# Reshaping a minibinder against a Caulobacter lipoprotein

The target was a YbaY family lipoprotein from an unclassified Caulobacter, possibly just one domain of it. The binder approached a run of strand residues, with a loop and a helix nearby.

Target sequence: MRRSALSALCALGLLAACASPEKAEPAAASAVTGTVTYRERILLPPTSTLTVRLEDVSRADAPATTLAEQTRVIGPNAPPYPFRLKYEPGWIEPNHTYAVRAEIHEPDGTLRFTTTTRHAVLTQGAPSEVEIVMEAAH

Starting 70-residue minibinder: QYSPEEFLERLFEAAKEEGFEISDSIKATMRKIAAEAKSFDEFMNKLERILDANNQEEMLELAEKLAAQQ

Predicted starting complex, target first:
Amino acid sequence: MRRSALSALCALGLLAACASPEKAEPAAASAVTGTVTYRERILLPPTSTLTVRLEDVSRADAPATTLAEQTRVIGPNAPPYPFRLKYEPGWIEPNHTYAVRAEIHEPDGTLRFTTTTRHAVLTQGAPSEVEIVMEAAH
Amino acid sequence: QYSPEEFLERLFEAAKEEGFEISDSIKATMRKIAAEAKSFDEFMNKLERILDANNQEEMLELAEKLAAQQ
Repeated sequence: MRRSALSALCALGLLAACASPEKAEPAAASAVTGTVTYRERILLPPTSTLTVRLEDVSRADAPATTLAEQTRVIGPNAPPYPFRLKYEPGWIEPNHTYAVRAEIHEPDGTLRFTTTTRHAVLTQGAPSEVEIVMEAAH
Repeated sequence: QYSPEEFLERLFEAAKEEGFEISDSIKATMRKIAAEAKSFDEFMNKLERILDANNQEEMLELAEKLAAQQ
């Protein structure tokens, strides 16, 4: 349901709403969350993009299957960059391995930073919140 | 009546005409769904769920329109 156009109701939801949106009543029930950063002390062009993907990586001999992806322009702020990836819970199989990948591209499409290690999530004891440090792509 | 794979290619063509873009990664997943589905209903259910999870509202509406035409 896309039309949570009941935002007016949110404004009147005294209890919890007001009790802080970060309270336990979780927007996070079907999301992977976390932060993405890099160690280099640089400023990227503000129109650089961050793409974060939730992937099924269960088969080492096959391409990953992307279950969720978001791309956004990173603003003038330096890292860390918070993210929240919604996913369809019915796609998650307990015996599969899921991981988060991240990439930063400059405005001309040049890959600047990428994940180089597996950041496992959701299944087999892995968390639903991760902190990701990317490496320079070259 | 189109197979899931044929329907999906029609969807991509229609989306291109409307100026909607979807990432190659999500397209690859949609193609996998089409190839693996055992019925058109299963295909549509899974397609709608992946598009909704990825906030592809315009693509979802287009898919529902095209499905209604067949």

Initially, the binder's second helix and the loop before it faced target Thr65, Thr66 and Glu69. Its third helix and the following loop reached target Leu67, Glu69, Lys86, Tyr87 and Glu88.

All structures and outcomes here came from prediction, and none from experiment. Each candidate was made from, and compared with, the best design so far, called the reference. Replacements always refer to the binder.

## 1. I26N/N54Y

Binder Ile26 rested against target Thr66 and Glu69, while binder Asn54 hydrogen-bonded to the backbone of target Leu67 and Glu69. The calculation strongly disfavored the pair and gave no reliable complex. A bulky tyrosine probably could not reproduce the amide's bonds, though lost packing at position 26 may also have mattered.

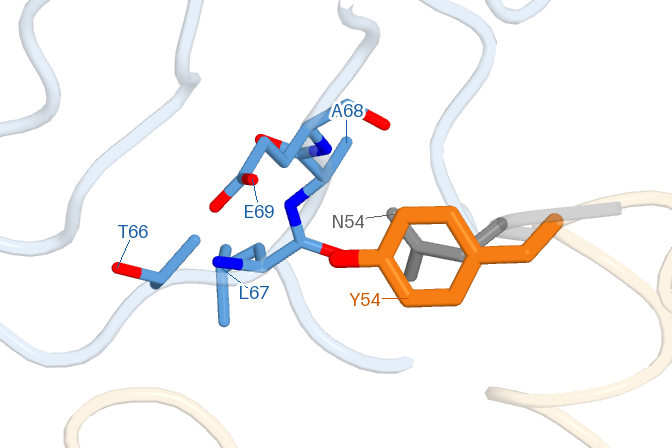
N54Y is overlaid on the earlier pose near target Thr66 to Glu69, with the old side chain gray, the new one orange and target residues blue. In every panel, a dashed line is a polar contact in that particular model; the description keeps to bonds found in a majority of the models.

## 2. D52K/N54F

Binder Asp52 only grazed target Lys86, and binder Asn54 held the target's strand backbone. Binding was predicted to weaken greatly, with the binder's placement uncertain. Phenylalanine has no hydrogen-bonding group, and the new lysine might repel target Lys86. Either could have been responsible.

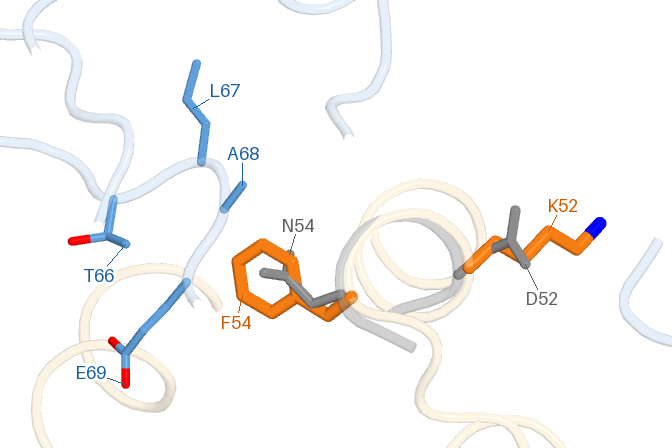
N54F and D52K are overlaid on the earlier pose, with target Thr66 to Glu69.

## 3. I26R/R49K

Binder Ile26 lay against target Thr66 and Glu69, and binder Arg49 both leaned on target Glu88 and formed a salt bridge with it. This candidate was disfavored, and no dependable pose emerged. Lysine keeps the charge but lacks arginine's broad, flat tip, while arginine at 26 may have fitted poorly in place of a compact hydrophobic residue.

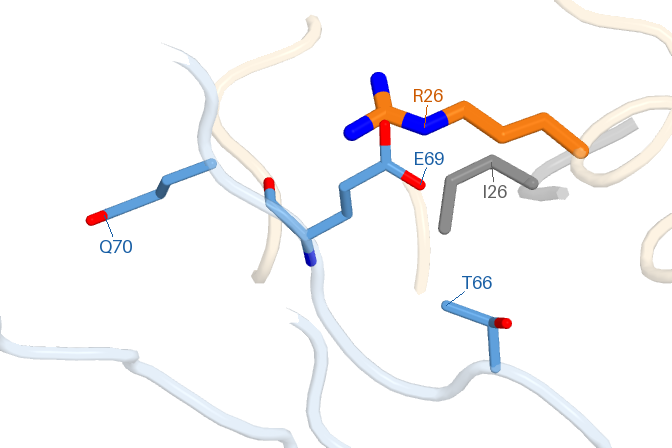
I26R is superposed on the earlier pose beside target Thr66, Glu69 and Gln70.

## 4. D52Q

Binder Asp52, in the third helix, had only marginal contact with target Lys86. Replacing it was predicted to weaken binding sharply, and the complex could not be modelled with confidence. So slight a contact does not explain this. The negative charge may have helped at a distance, which would also fit the D52K candidate.

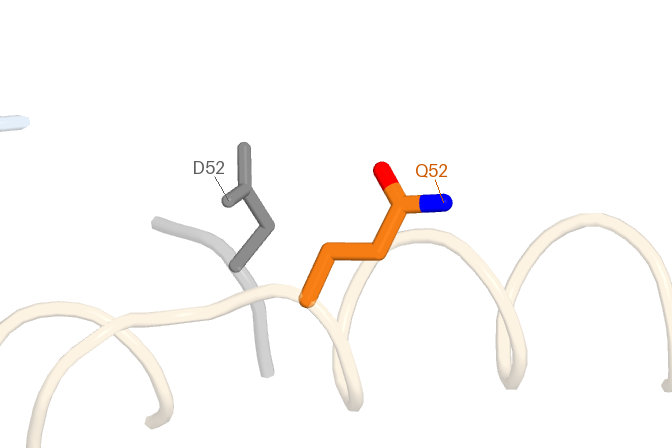
D52Q is overlaid on the earlier pose, with no target residue close enough to be drawn.

## 5. I26L

This replacement exchanged binder Ile26, which touched target Thr66 and Glu69, for its isomer. The calculation disfavored it heavily and left the docking unresolved. Leucine is similarly hydrophobic but branches farther from the backbone, so shape may have mattered in this particular reference.

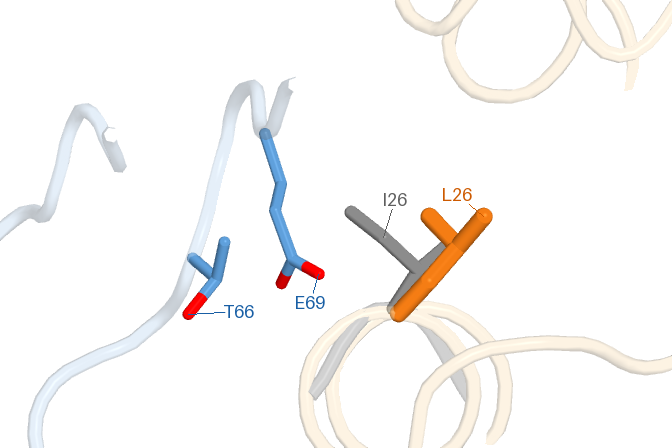
I26L is superposed on the earlier pose next to target Thr66 and Glu69.

## 6. I26G/K46G

Binder Ile26 contacted target Thr66 and Glu69, whereas binder Lys46 just brushed target Trp91. Predicted binding fell steeply, without a trustworthy pose. Glycine removes side-chain contacts and tends to destabilize helices, so either replacement could have loosened the binding face.

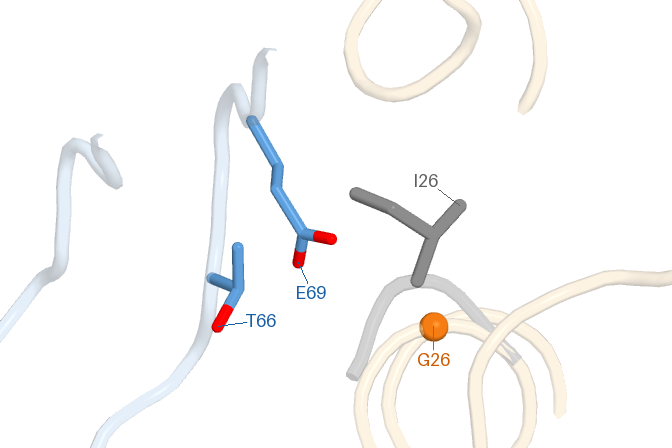
I26G is overlaid on the earlier pose alongside target Thr66 and Glu69.

## 7. I26L/A53V

Binder Ile26 sat against target Thr66 and Glu69, and binder Ala53 against target Tyr87. The calculation favored the pair, which became the reference.

Leu26 made only light contact with the same partners, while Val53 kept target Tyr87 and added Glu88. Because this candidate differed from candidate 5 only by A53V, valine accounted for the recovery, probably by filling more space beside the target's loop. Leu26 was carried forward without evidence that it helped.

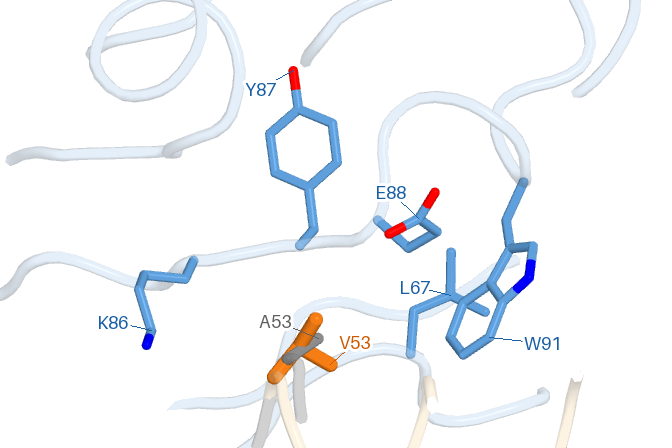
A53V is shown with target Leu67, Lys86, Tyr87, Glu88 and Trp91.

## 8. K32Q/N54L

Binder Lys32 hydrogen-bonded to target Thr65, and binder Asn54 to the backbone of target Leu67 and Glu69. A large loss of binding was predicted, and the binder had no well-defined position. Leucine approximates asparagine's size but cannot make its side-chain hydrogen bonds. The shorter glutamine might also have fallen short of target Thr65.

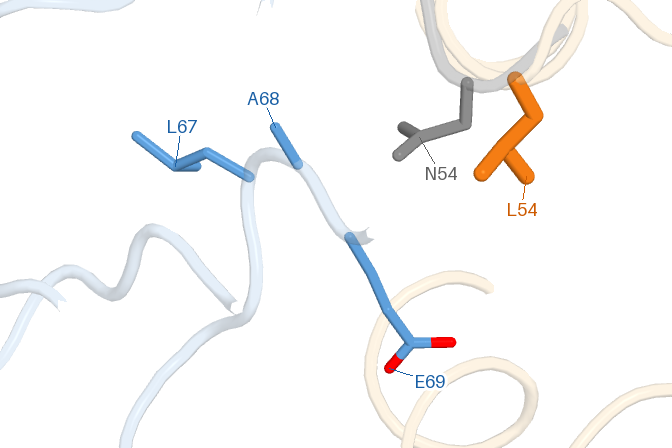
N54L is overlaid on the earlier pose near target Leu67, Ala68 and Glu69.

## 9. S25P/N55D

In the reference, binder Ser25 hydrogen-bonded to target Arg53 and Glu69, and binder Asn55 to target Lys86. These replacements were predicted to strengthen binding greatly, and both were carried forward.

Pro25 nestled against target Arg53 and Thr66, and Asp55 formed a salt bridge with target Lys86. Elsewhere, binder Thr29 gained contact with target Thr65, while binder Ile50 lost target Leu67. Proline often suits the start of a helix, and aspartate complements lysine's charge, but this candidate alone could not separate their contributions.

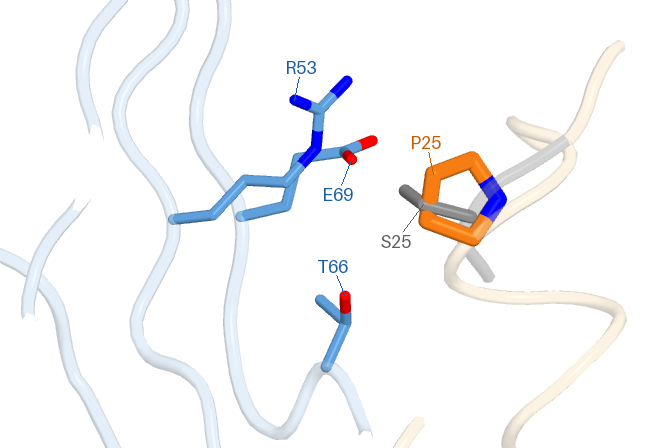
S25P is shown beside target Arg53, Thr66 and Glu69.

## 10. I50R/D55W

Binder Ile50 lay against target Trp91, and binder Asp55 paired with target Lys86. The candidate was strongly disfavored and yielded no credible complex. It put a charge at a hydrophobic contact and a large ring in place of a salt-bridging acid, both plausible causes.

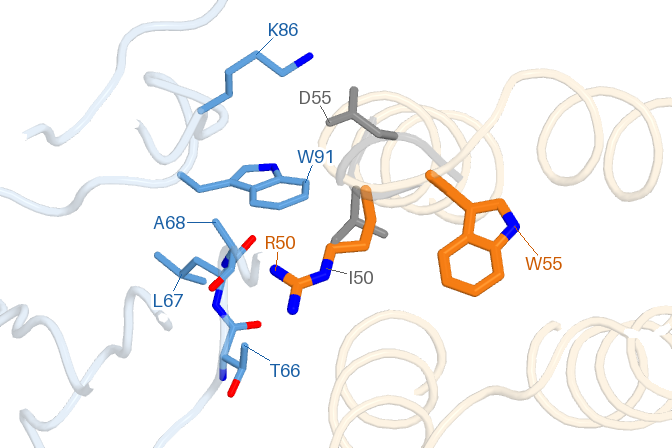
D55W and I50R are overlaid on the earlier pose, with target Thr66, Leu67, Ala68, Lys86 and Trp91.

## 11. I50V

Binder Ile50, which touched target Trp91, was shortened by one carbon. The calculation predicted much weaker binding. Val50 still reached target Trp91, but binder Thr29 lost its contact with target Thr65, and binder Asn54 lost its bond to the backbone of target Leu67. The smaller side chain may have left the helices less well seated.

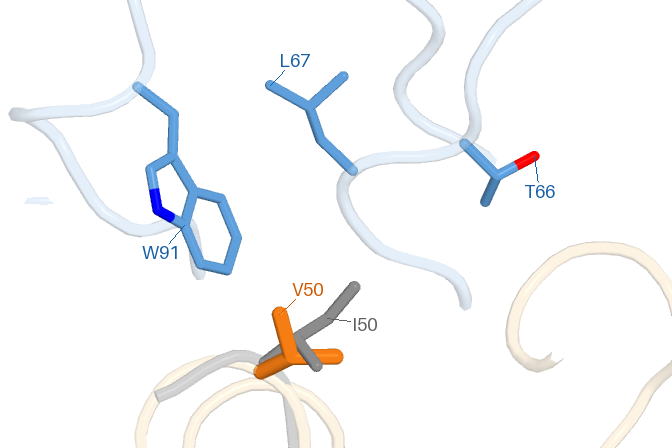
I50V is shown with target Thr66, Leu67 and Trp91.

## 12. R49K/N54L

Binder Arg49 now formed a salt bridge with target Glu88 and rested on Trp91, while binder Asn54 bonded to the backbone of target Leu67 and Glu69. The calculation went strongly against this pair, with no reliable placement. Losing the amide again offered a likely explanation, although neither replacement was ever tested alone.

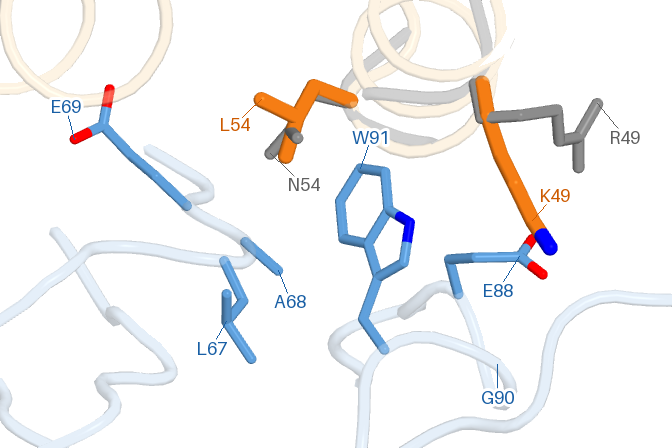
N54L and R49K are superposed on the earlier pose, with target Leu67 to Glu69, Glu88, Gly90 and Trp91.

## 13. P25S

Binder Pro25, lying against target Arg53 and Thr66, was returned to serine. Predicted binding was essentially unchanged, and the reference kept proline.

Ser25 touched target Thr66 and hydrogen-bonded to Glu69. Binder Ile50 regained target Leu67, and binder Val53 reached target Trp91. Since the proline could be removed at little cost, the large gain in candidate 9 appeared to come mainly from N55D and its salt bridge.

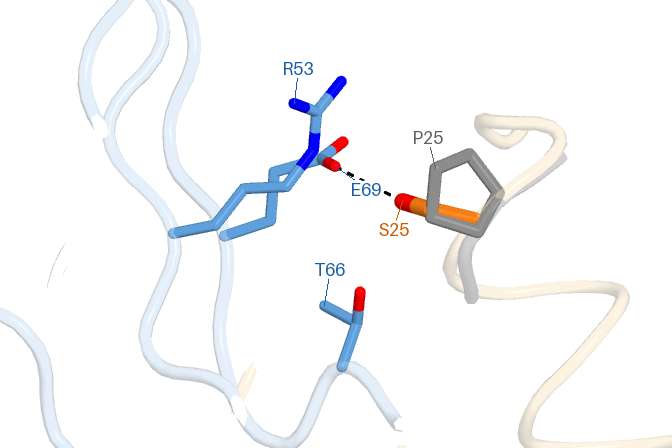
P25S is shown near target Arg53, Thr66 and Glu69.

## 14. P25Q/V53M

Binder Pro25 contacted target Arg53 and Thr66, and binder Val53 contacted target Tyr87 and Glu88. Together the replacements were heavily disfavored, leaving the pose uncertain. Methionine may have been too long for the space beside the target's loop, but glutamine at 25 could not be ruled out as the cause.

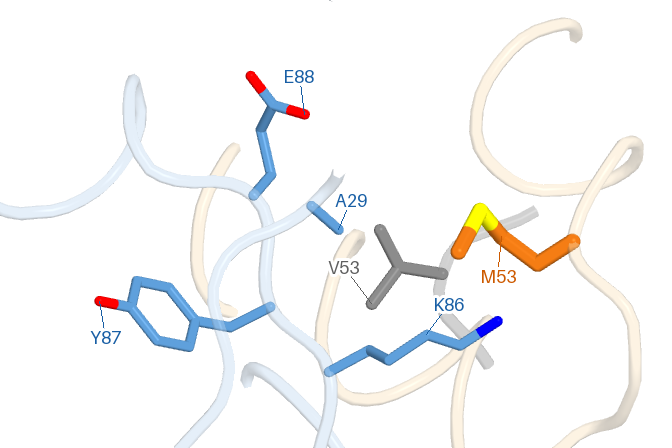
V53M is overlaid on the earlier pose, with target Ala29, Lys86, Tyr87 and Glu88.

## 15. I50F

Binder Ile50, in contact with target Trp91, was exchanged for an aromatic residue. This was predicted to strengthen binding, and the candidate became the reference.

Phe50 touched both target Leu67 and Trp91. Binder Val53 also gained target Trp91, although binder Thr29 lost target Thr65. The ring probably filled this hydrophobic patch more completely, consistent with the loss predicted for the smaller valine.

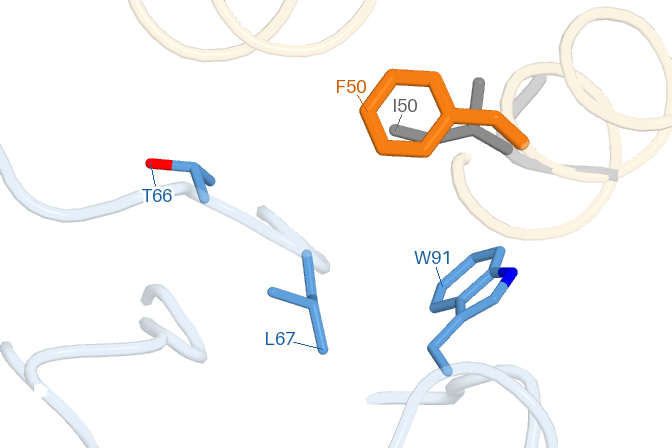
I50F is shown alongside target Thr66, Leu67 and Trp91.

## 16. S23N/V53Q

Binder Ser23 hydrogen-bonded to target Glu69, and binder Val53 sat among target Lys86, Tyr87 and Trp91. The calculation strongly disfavored the combination and could not place it confidently. A longer, polar glutamine may have suited the aromatic surroundings poorly, or asparagine may have disturbed the bond to target Glu69.

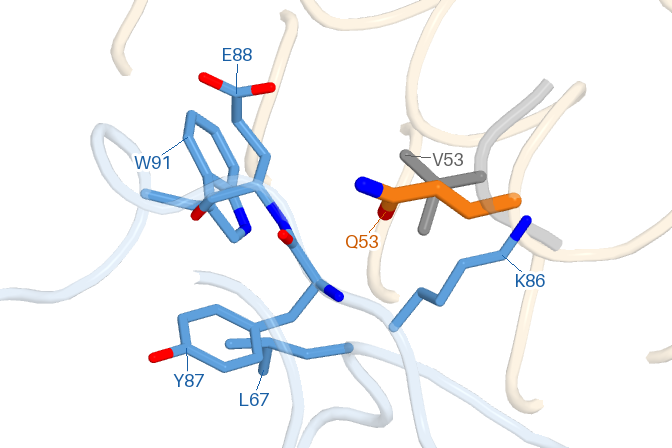
V53Q is shown with target Leu67, Lys86, Tyr87, Glu88 and Trp91.

## 17. N54R

Binder Asn54, hydrogen-bonded to the backbone of target Leu67 and Glu69, was replaced on its own. Binding was predicted to weaken greatly.

The pose shifted. Arg54 kept the backbone bond to target Leu67 and formed a salt bridge with Glu88, but the bond to Glu69 disappeared, and binder Phe50 lost target Leu67. A new salt bridge apparently could not compensate for the fit of a short amide against the strand.

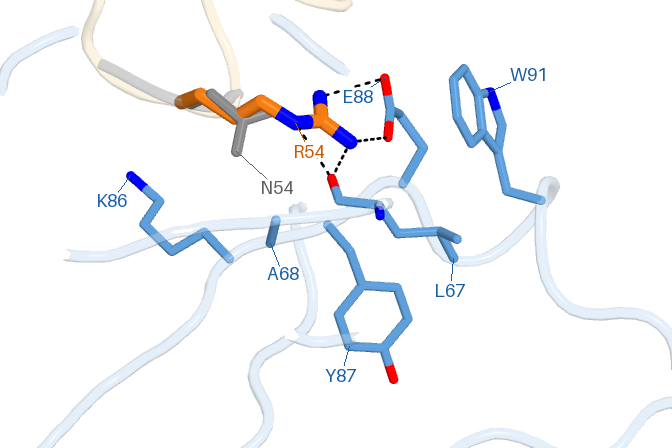
N54R is shown with the old binder laid onto the new pose, near target Leu67, Ala68, Lys86 to Glu88 and Trp91.

## 18. L26H/V53W

Binder Leu26 rested on target Glu69, and binder Val53 on target Lys86, Tyr87 and Trp91. The pair was disfavored by a wide margin, and no convincing complex resulted. Tryptophan may have overcrowded the space valine occupied, though the more polar histidine could also have contributed.

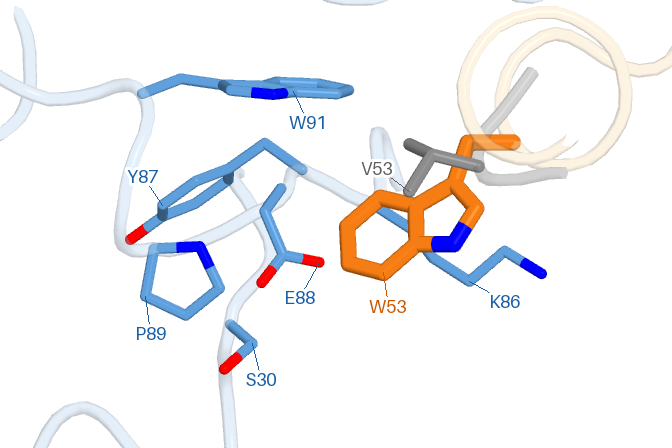
V53W is shown with target Ser30, Lys86 to Pro89 and Trp91.

## What this target asks of a binder

Candidate 15 was the best design overall, carrying S25P/I26L/I50F/A53V/N55D. Its modelled interface was confident, and it was predicted to bind much more strongly than the starting design.

Final sequence: QYSPEEFLERLFEAAKEEGFEISDPLKATMRKIAAEAKSFDEFMNKLERFLDVNDQEEMLELAEKLAAQQ

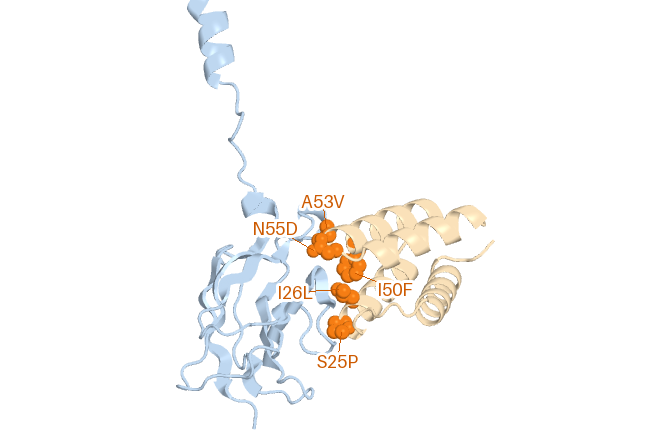
The final complex is shown with the target pale blue, the binder pale orange and the side chains that differ from the start as orange spheres.

The predictions favored a close fit along the binder's third helix and the loop after it. They preferred phenylalanine at 50 to span target Leu67 and Trp91, a compact valine at 53 beside target Tyr87, asparagine at 54 to bond with the strand backbone, and aspartate at 55 to pair with target Lys86. They also supported keeping binder Asp52, despite its slight contact.

Binder Ser23, Thr29 and Lys32 supplied hydrogen bonds to target Glu69, Thr66 and Thr65, respectively, and binder Arg49 paired with target Glu88, though none was tested alone. Position 25 accepted proline or serine. Position 26 stayed aliphatic, with leucine tolerated once Val53 was present.

The calculations argued against shrinking position 50, removing the acid at 52 or replacing Asn54. Long or bulky residues at 53, and polar residues or glycine at 26, also appeared only in disfavored candidates, but that evidence was weaker because each came with a second replacement.